The binder covers a mostly helical surface of the mitomycin resistance protein from Cyanophyceae: a short polar loop, a hydrophobic patch with neighboring tryptophans, and a stretch rich in arginine and lysine. Structures and binding outcomes here are all predictions from computer-generated models, not measurements.

Target: MQKPLNEVKKLEDLPNIGKAISADLRSIGIDSPNQLKLREPLDIFNELASVMWHRHDPCLLDSLISAKRFLNGEAAQPWWHYTDERRILLKSYAKEKRNIEI

Starting antibody Fv: VH: EVQLQQPGPVLVKPGPSVKISCKASGFTFTSYSMHWVKQSHGKSLEWIGLVSPGLGMTYYNQQFKGKATLTVDTSSSTAYMDLNSLTSEDSAVYYCTRVDLIDDLLDVWGTGTTVTVSS VL: QIVLTQSPALMAASPGEKVTITCSVSSSVETDSLHWYQQKSETSPKPWIYGASNLVSGVPVRFSGSGSGTSYSLTISSMEAEDAATYYCQQGSGGPVTFGGGTKLEIK

This is the structural model for those sequences.
Amino acid sequence: MQKPLNEVKKLEDLPNIGKAISADLRSIGIDSPNQLKLREPLDIFNELASVMWHRHDPCLLDSLISAKRFLNGEAAQPWWHYTDERRILLKSYAKEKRNIEI
Amino acid sequence: EVQLQQPGPVLVKPGPSVKISCKASGFTFTSYSMHWVKQSHGKSLEWIGLVSPGLGMTYYNQQFKGKATLTVDTSSSTAYMDLNSLTSEDSAVYYCTRVDLIDDLLDVWGTGTTVTVSS
Amino acid sequence: QIVLTQSPALMAASPGEKVTITCSVSSSVETDSLHWYQQKSETSPKPWIYGASNLVSGVPVRFSGSGSGTSYSLTISSMEAEDAATYYCQQGSGGPVTFGGGTKLEIK
């Protein structure tokens, strides 16, 4: 059962954020929901990829998108709801990065 | 070099369960999600669900909830699928497969395990 | 649940013929999530075309894919004997992964 936004105190209270993801977030200095809210999901994902083994797992980025949107007031949804958004985000990022490297 | 190795054919009776392994090699097991697919009569493909070894997350096709259980052993880089309460309708070839992050392509397929349920 | 309907279910083509296989989707999907697989007898499916139109590395250039929304196709510009196989479309937009019923392509 998902806690309402005003009852969220720790990372694990967020939708789709369990022990593994919260430990990952803390390993890069994200210790609270407020700190998570200030970060872009793709930036978090890329930072974790540089220090962790999850960089190819699409479920991680889906979960980060879900948590961020919930913190911004949207209803909690299962992580797989965000798969299409994640695909678009990753393809836009890869295209932008290639265009910058001239 | 990237491989997903599954056991050869198994013959089982109706009623009990069977557990099928999927041994990964040539890549970091905890960095990808693993999917399972059923192929009946060598034609129909049905998605069973996925497991994320690194995150401990699962997502099941509604049709397979209660029928299939997906687990992993990260120390041996092995994914497992347990099928319970076997009937003849469970007779099929079962594949594990790896997904490509950017395209969600099922880019590496296991060797397949033929399960035959016969009385 | 999104249903993929492939047509035809079975066809044969002579060497050199143009082959077109279609995949109709019950509701619009992201083009990037529509994929094609080739499966030969007694083997696992192989990725073949991804994101509707991109050839997997090693796939002959005589293959192409097109489409968007609810209508997709795989085309072989000139049939070769090695192209005889069953082809499946697959989508993963917004829910469970689903596959088409397959198109078995035989060589005449």

Numbering runs sequentially along each chain. Binder residues are labelled VH or VL, and unlabelled residues are the target's. Each step is compared with the parent sequence, the best design so far.

## Step 1: VH S31H + D103W

VH Ser31 hydrogen-bonds to the backbone of the target's loop, while VH Asp103 forms a salt bridge with Lys91. The pair is predicted to be affinity-neutral. The histidine lies against Trp53, His54 and His56, and the tryptophan against Lys91, so added packing may offset the lost salt bridge.

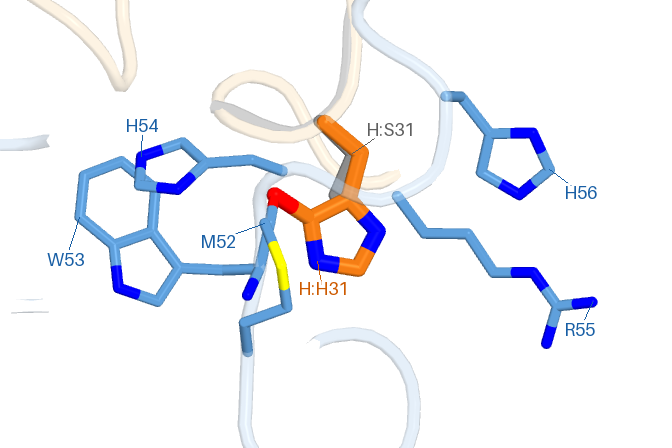
VH S31H beside the target's Trp53, His54 and His56, with the old side chain gray, the new one orange and target residues blue. Each close-up shows one of several predicted models, with close polar atoms joined by dashes; the discussion ignores those that don't recur across predictions.

## Step 2: VH S52R + M57S

VH Ser52 hydrogen-bonds to Asp57, and VH Met57 rests on Cys59 and Trp79. With these swaps, binding is expected to weaken. The model cannot place the variant reliably; arginine may crowd the site while serine gives up hydrophobic cover.

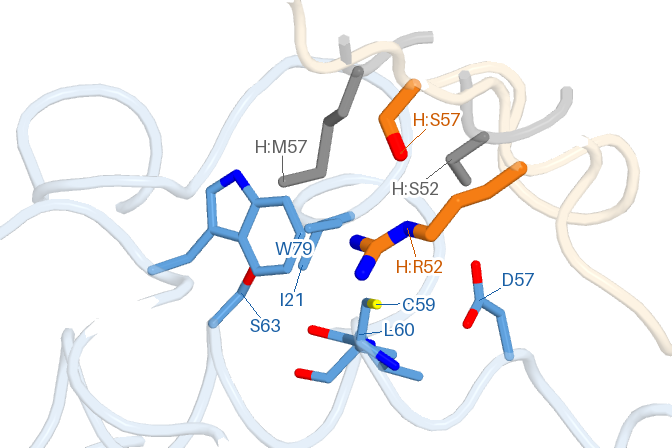
VH S52R + M57S near Asp57, Cys59 and Trp79.

## Step 3: VH L101S + D104E

VH Leu101 nestles among Phe45, His56, Pro58 and Leu90, and VH Asp104 pairs with Arg86 and Arg87. The computed verdict is destabilizing for binding. No dependable pose emerges. Glutamate preserves the charge, which makes the lost leucine the likelier, though unproven, cause.

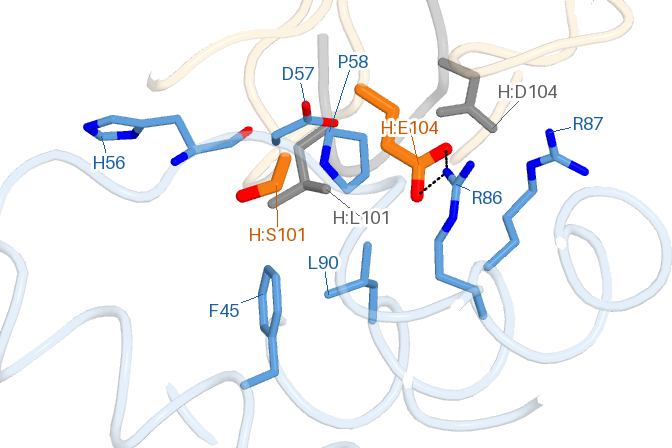
VH L101S + D104E with Phe45, Pro58, Arg86 and Arg87.

## Step 4: VH I102T

VH Ile102 leans on Lys91. This swap is modelled as affinity-neutral. Threonine makes no lasting contact, suggesting that the isoleucine contributes little.

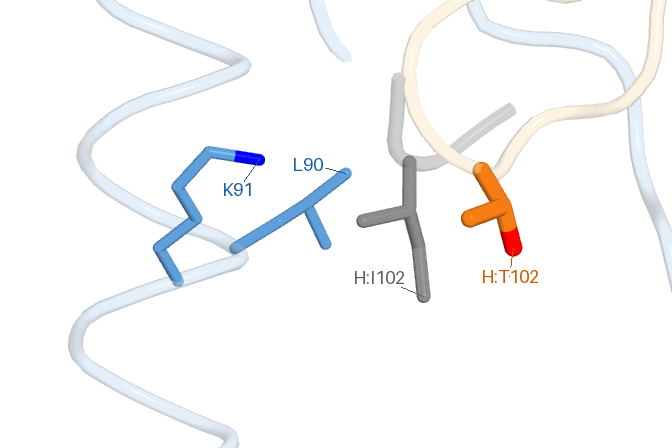
VH I102T beside Leu90 and Lys91.

## Step 5: VH I102L + VL G94S

VH Ile102 touches Lys91, and the backbone of VL Gly94 hydrogen-bonds to Asp84. With both replaced, predicted binding stays about the same. Leucine reaches Ala94 and bonds to Lys91 through its backbone, and serine bonds to Asp84. VH Val99 leaves Pro58, perhaps cancelling any gain.

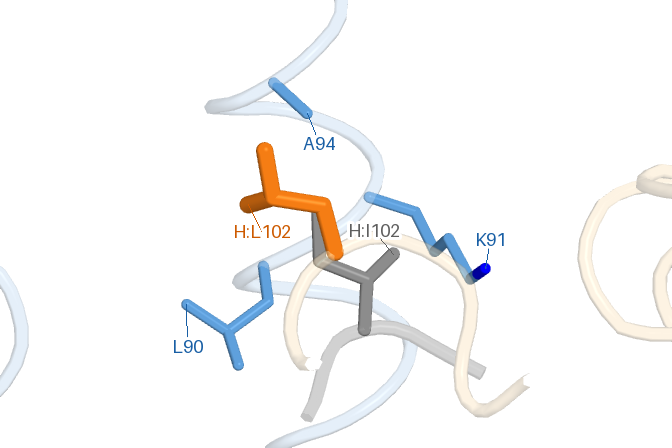
VH I102L with Leu90, Lys91 and Ala94.

## Step 6: VH Y59M + L101W

VH Tyr59 lies against Trp79 and Trp80, and VH Leu101 occupies the patch around Pro58. The pair is predicted to be strongly stabilizing for binding, and becomes the parent sequence. Methionine keeps both tryptophan contacts, the new tryptophan meets Arg55 and Pro58, and VH Ser31 now bonds to the Arg55 backbone. A broad ring against arginine and proline is a plausible benefit, but neither swap is tested alone.

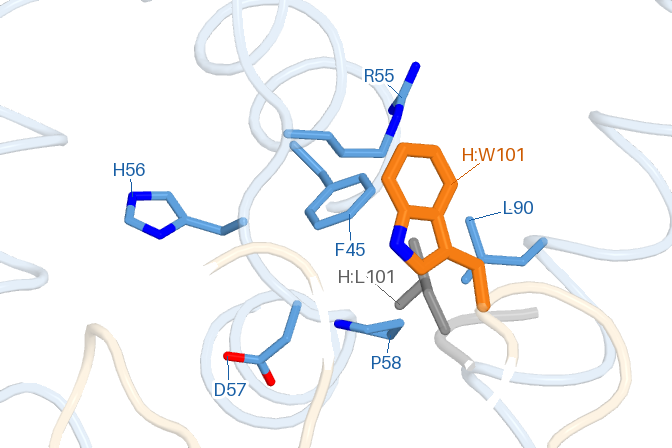
VH L101W among Phe45, Arg55, Pro58 and Leu90.

## Step 7: VH W101Y + VL D32E

VH Trp101 contacts Arg55 and Pro58, while VL Asp32 pairs with Lys91. These swaps come out as affinity-reducing in the model. Glutamate keeps the salt bridge, but the pose shifts: tyrosine takes up contacts resembling the original leucine's, and VH Met57 leaves Cys59. Losing the grip on Arg55 may be the cost.

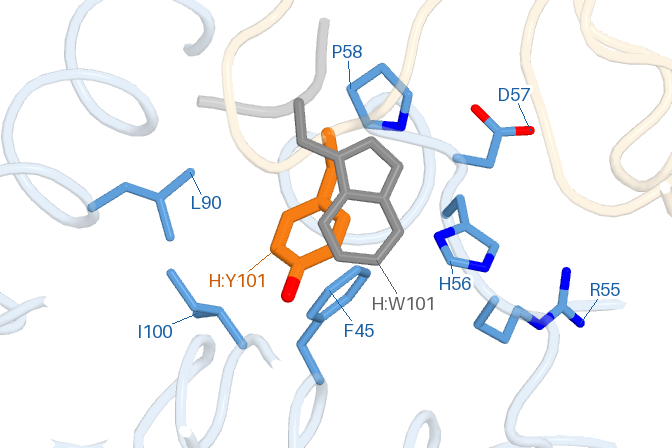
VH W101Y with Phe45, Arg55, His56 and Pro58.

## Step 8: VL G92Y

In the current parent, VL Gly92 only grazes Asp84. With tyrosine here, binding is expected to improve, and the swap is carried forward. The new residue lies against Thr83 and its backbone bonds to Arg87, although VL Gly94 lets go of Asp84. The ring probably fills space that glycine leaves empty.

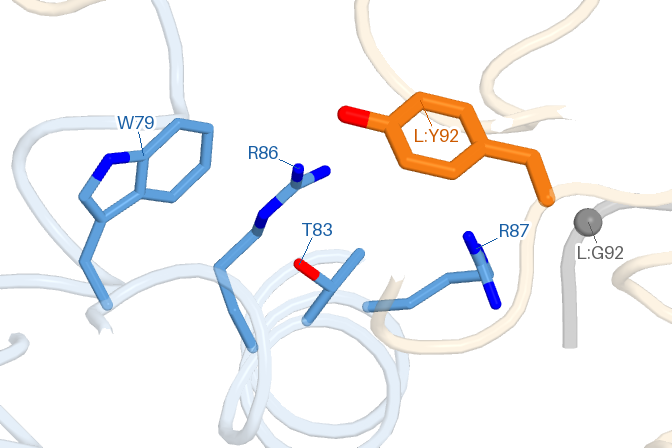
VL G92Y beside Thr83 and Arg87.

## Step 9: VL S33E + G94H

VL Ser33 brushes Arg87, and VL Gly94 sits lightly against Trp80, His81, Thr83 and Asp84. The prediction is severe destabilization of binding. There is no reliable pose to inspect, though histidine may be too large where serine was tolerated.

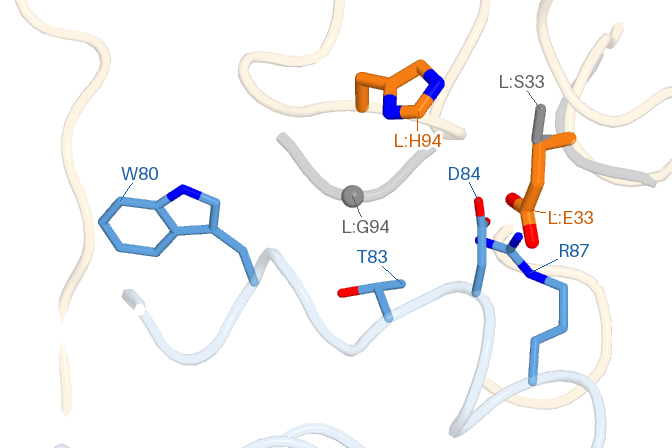
VL S33E + G94H laid onto the parent's pose, near Trp80, Asp84 and Arg87.

## Step 10: VH S33H + S52I

Both VH serines hydrogen-bond to Asp57. Replacing them is computed to reduce affinity sharply. Histidine retains its bond, but isoleucine cannot, and settles against Cys59 and Trp79. The pose shifts and VH Trp101 loses Arg55, suggesting that the added bulk displaces the binder.

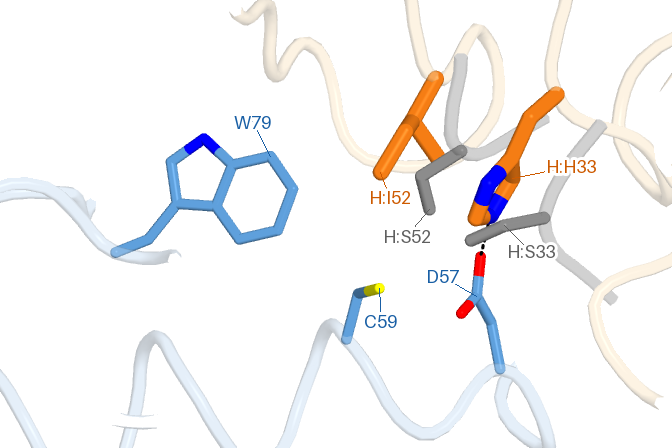
VH S33H + S52I with Asp57, Cys59 and Trp79.

## Step 11: VL G95A

VL Gly95 makes only glancing contact with Trp80. With alanine, predicted binding weakens. That contact is unchanged and VL Ser33 even gains a bond to Arg87, so the contacts do not explain the result. The loop may need glycine's backbone freedom.

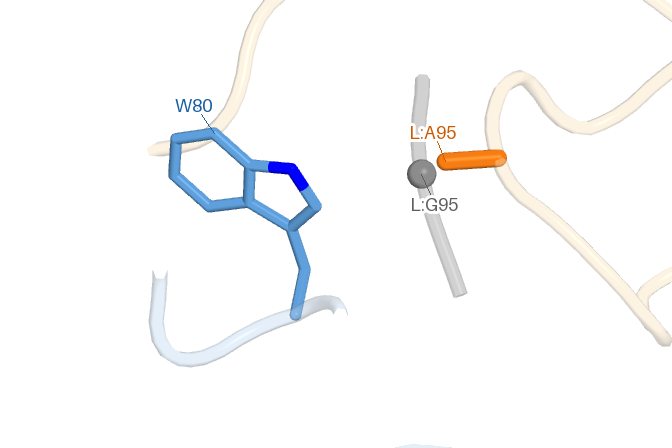
VL G95A beside Trp80.

## Step 12: VH L50F + VL G94R

VH Leu50 rests on Trp79, and VL Gly94 skims the surface from Trp80 to Asp84. The modelled verdict is strongly destabilizing for binding. The variant finds no trustworthy pose. Both replacements are larger, so either could cause crowding.

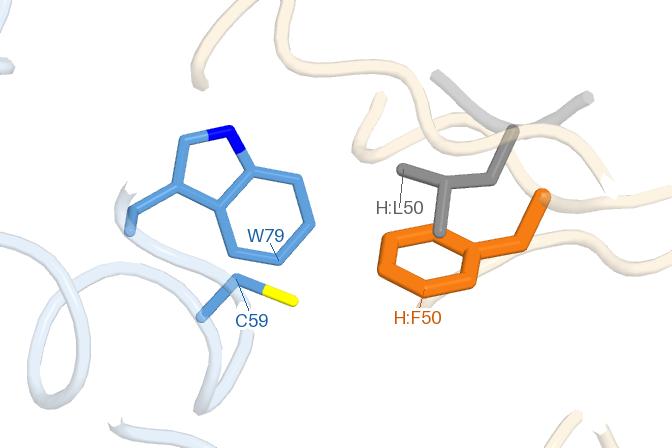
VH L50F near Cys59 and Trp79.

## Step 13: VH T28I + D104Y

VH Thr28 touches His54, and VH Asp104 forms salt bridges with Arg86 and Arg87. The predicted effect is a large drop in affinity. Isoleucine keeps the His54 contact, while tyrosine lies against both arginines and hydrogen-bonds to Arg86. The missing negative charge is the likely problem.

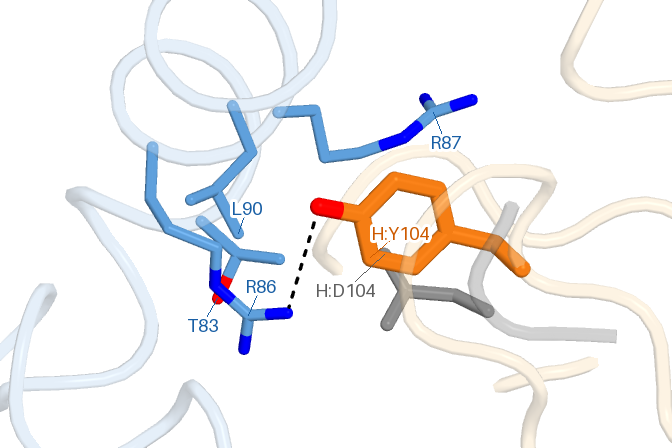
VH D104Y with Arg86 and Arg87.

## Step 14: VL D32S

VL Asp32 forms a salt bridge with Lys91. With serine instead, binding is expected to stay about the same. Serine scarcely reaches Arg87 or Lys91, so this bridge seems dispensable, perhaps because VH Asp103 also serves that lysine.

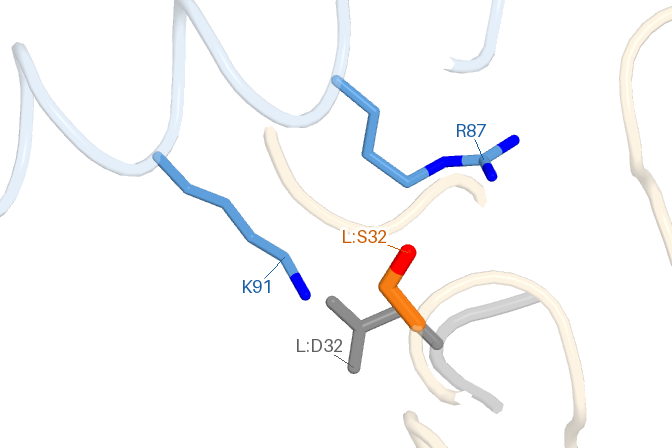
VL D32S near Arg87 and Lys91.

## Step 15: VH S31D + VL Y92G

VH Ser31 bonds to the Arg55 backbone, and VL Tyr92 contacts Thr83 and Arg87. The computed verdict is heavily destabilizing for binding. Aspartate bonds to His54 instead, and glycine has no stable contact. Undoing step 8 probably explains part of the loss.

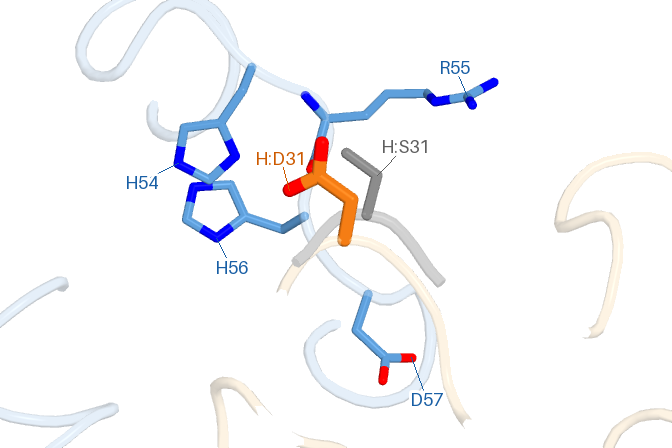
VH S31D beside His54, Arg55 and Asp57.

## Step 16: VH S52G + M57E

VH Ser52 bonds to Asp57, and VH Met57 covers Cys59 and Trp79. This pair is modelled as strongly affinity-reducing. Glycine loses the side-chain bond, and glutamate keeps Trp79 but not Cys59. A negative charge likely suits this hydrophobic spot poorly, especially near Asp57.

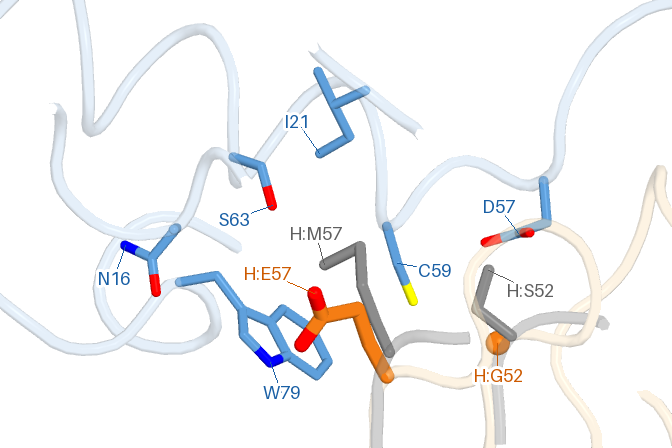
VH S52G + M57E with Asp57, Cys59 and Trp79.

## Step 17: VH S31D + VL Y92A

Again, VH Ser31 holds the Arg55 backbone, and VL Tyr92 meets Thr83 and Arg87. With these swaps, predicted binding weakens, though less than in step 15. Aspartate again turns to His54. Alanine loses Thr83 but keeps the backbone bond to Arg87, which may explain its advantage over glycine.

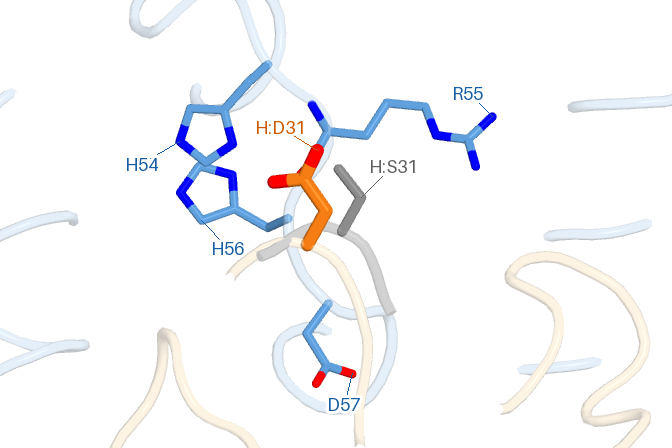
VH S31D with His54, Arg55 and His56.

## Step 18: VH S33R + I102L

VH Ser33 hydrogen-bonds to Asp57, and VH Ile102 leans on Lys91. The pair is predicted to be stabilizing for binding, and is kept. Arginine forms a salt bridge with Asp57 and lies against Cys59, despite the like charge of nearby Arg86. Leucine spreads across Leu90, Lys91 and Ala94, while VL Tyr92 loses Thr83. The new charge pair is an appealing explanation, but leucine may contribute too.

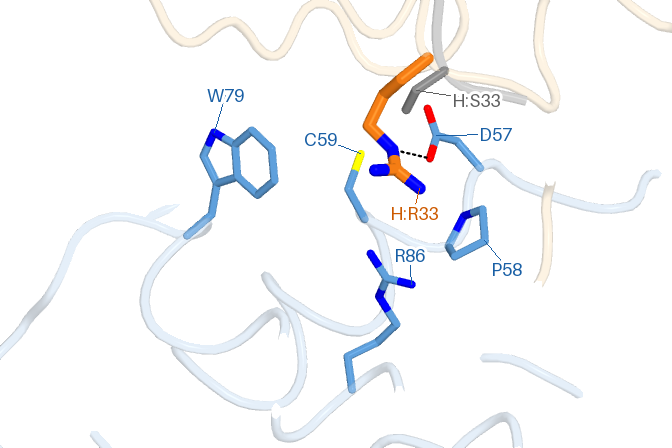
VH S33R with Asp57, Cys59 and Arg86.

## What this target wants

The best design carries VH S33R + Y59M + L101W + I102L and VL G92Y, and is predicted to bind far better than the starting Fv.

Final sequence: VH: EVQLQQPGPVLVKPGPSVKISCKASGFTFTSYRMHWVKQSHGKSLEWIGLVSPGLGMTMYNQQFKGKATLTVDTSSSTAYMDLNSLTSEDSAVYYCTRVDWLDDLLDVWGTGTTVTVSS VL: QIVLTQSPALMAASPGEKVTITCSVSSSVETDSLHWYQQKSETSPKPWIYGASNLVSGVPVRFSGSGSGTSYSLTISSMEAEDAATYYCQQYSGGPVTFGGGTKLEIK

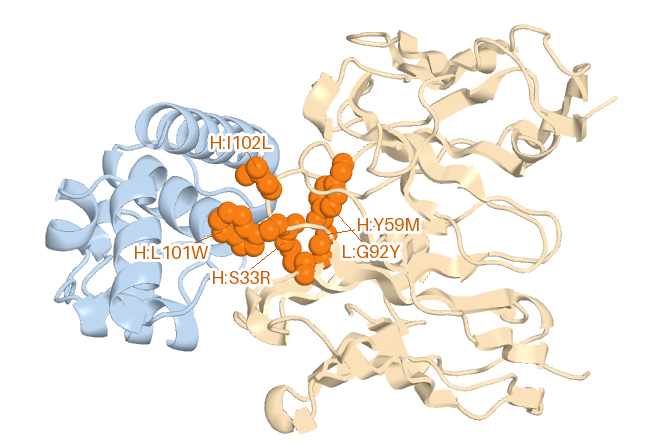
The final complex, with the target pale blue, the binder pale orange and side chains that differ from the start as orange spheres.

The predictions favor a hydrophobic center with matched charges around it. Tryptophan at VH 101 spans Phe45, Arg55, Pro58 and Leu90, with leucine at the more tolerant VH 102 beside it. Leucines at VH 50 and 55 and methionines at VH 57 and 59 cover Cys59, Leu60, Trp79 and Trp80. Asp57 is best served by arginine at VH 33 and a small hydrogen-bonding serine at VH 52, and Arg86 and Arg87 by aspartate at VH 104. Individual salt bridges to Lys91 appear to matter less.

The clearest single-swap preferences are tyrosine at VL 92 and glycine at VL 95. Evidence from paired swaps is less certain, but argues against bulk at VL 94 or VH 52, polar or charged residues at VH 57, a small polar residue at VH 101, and loss of the negative charge at VH 104.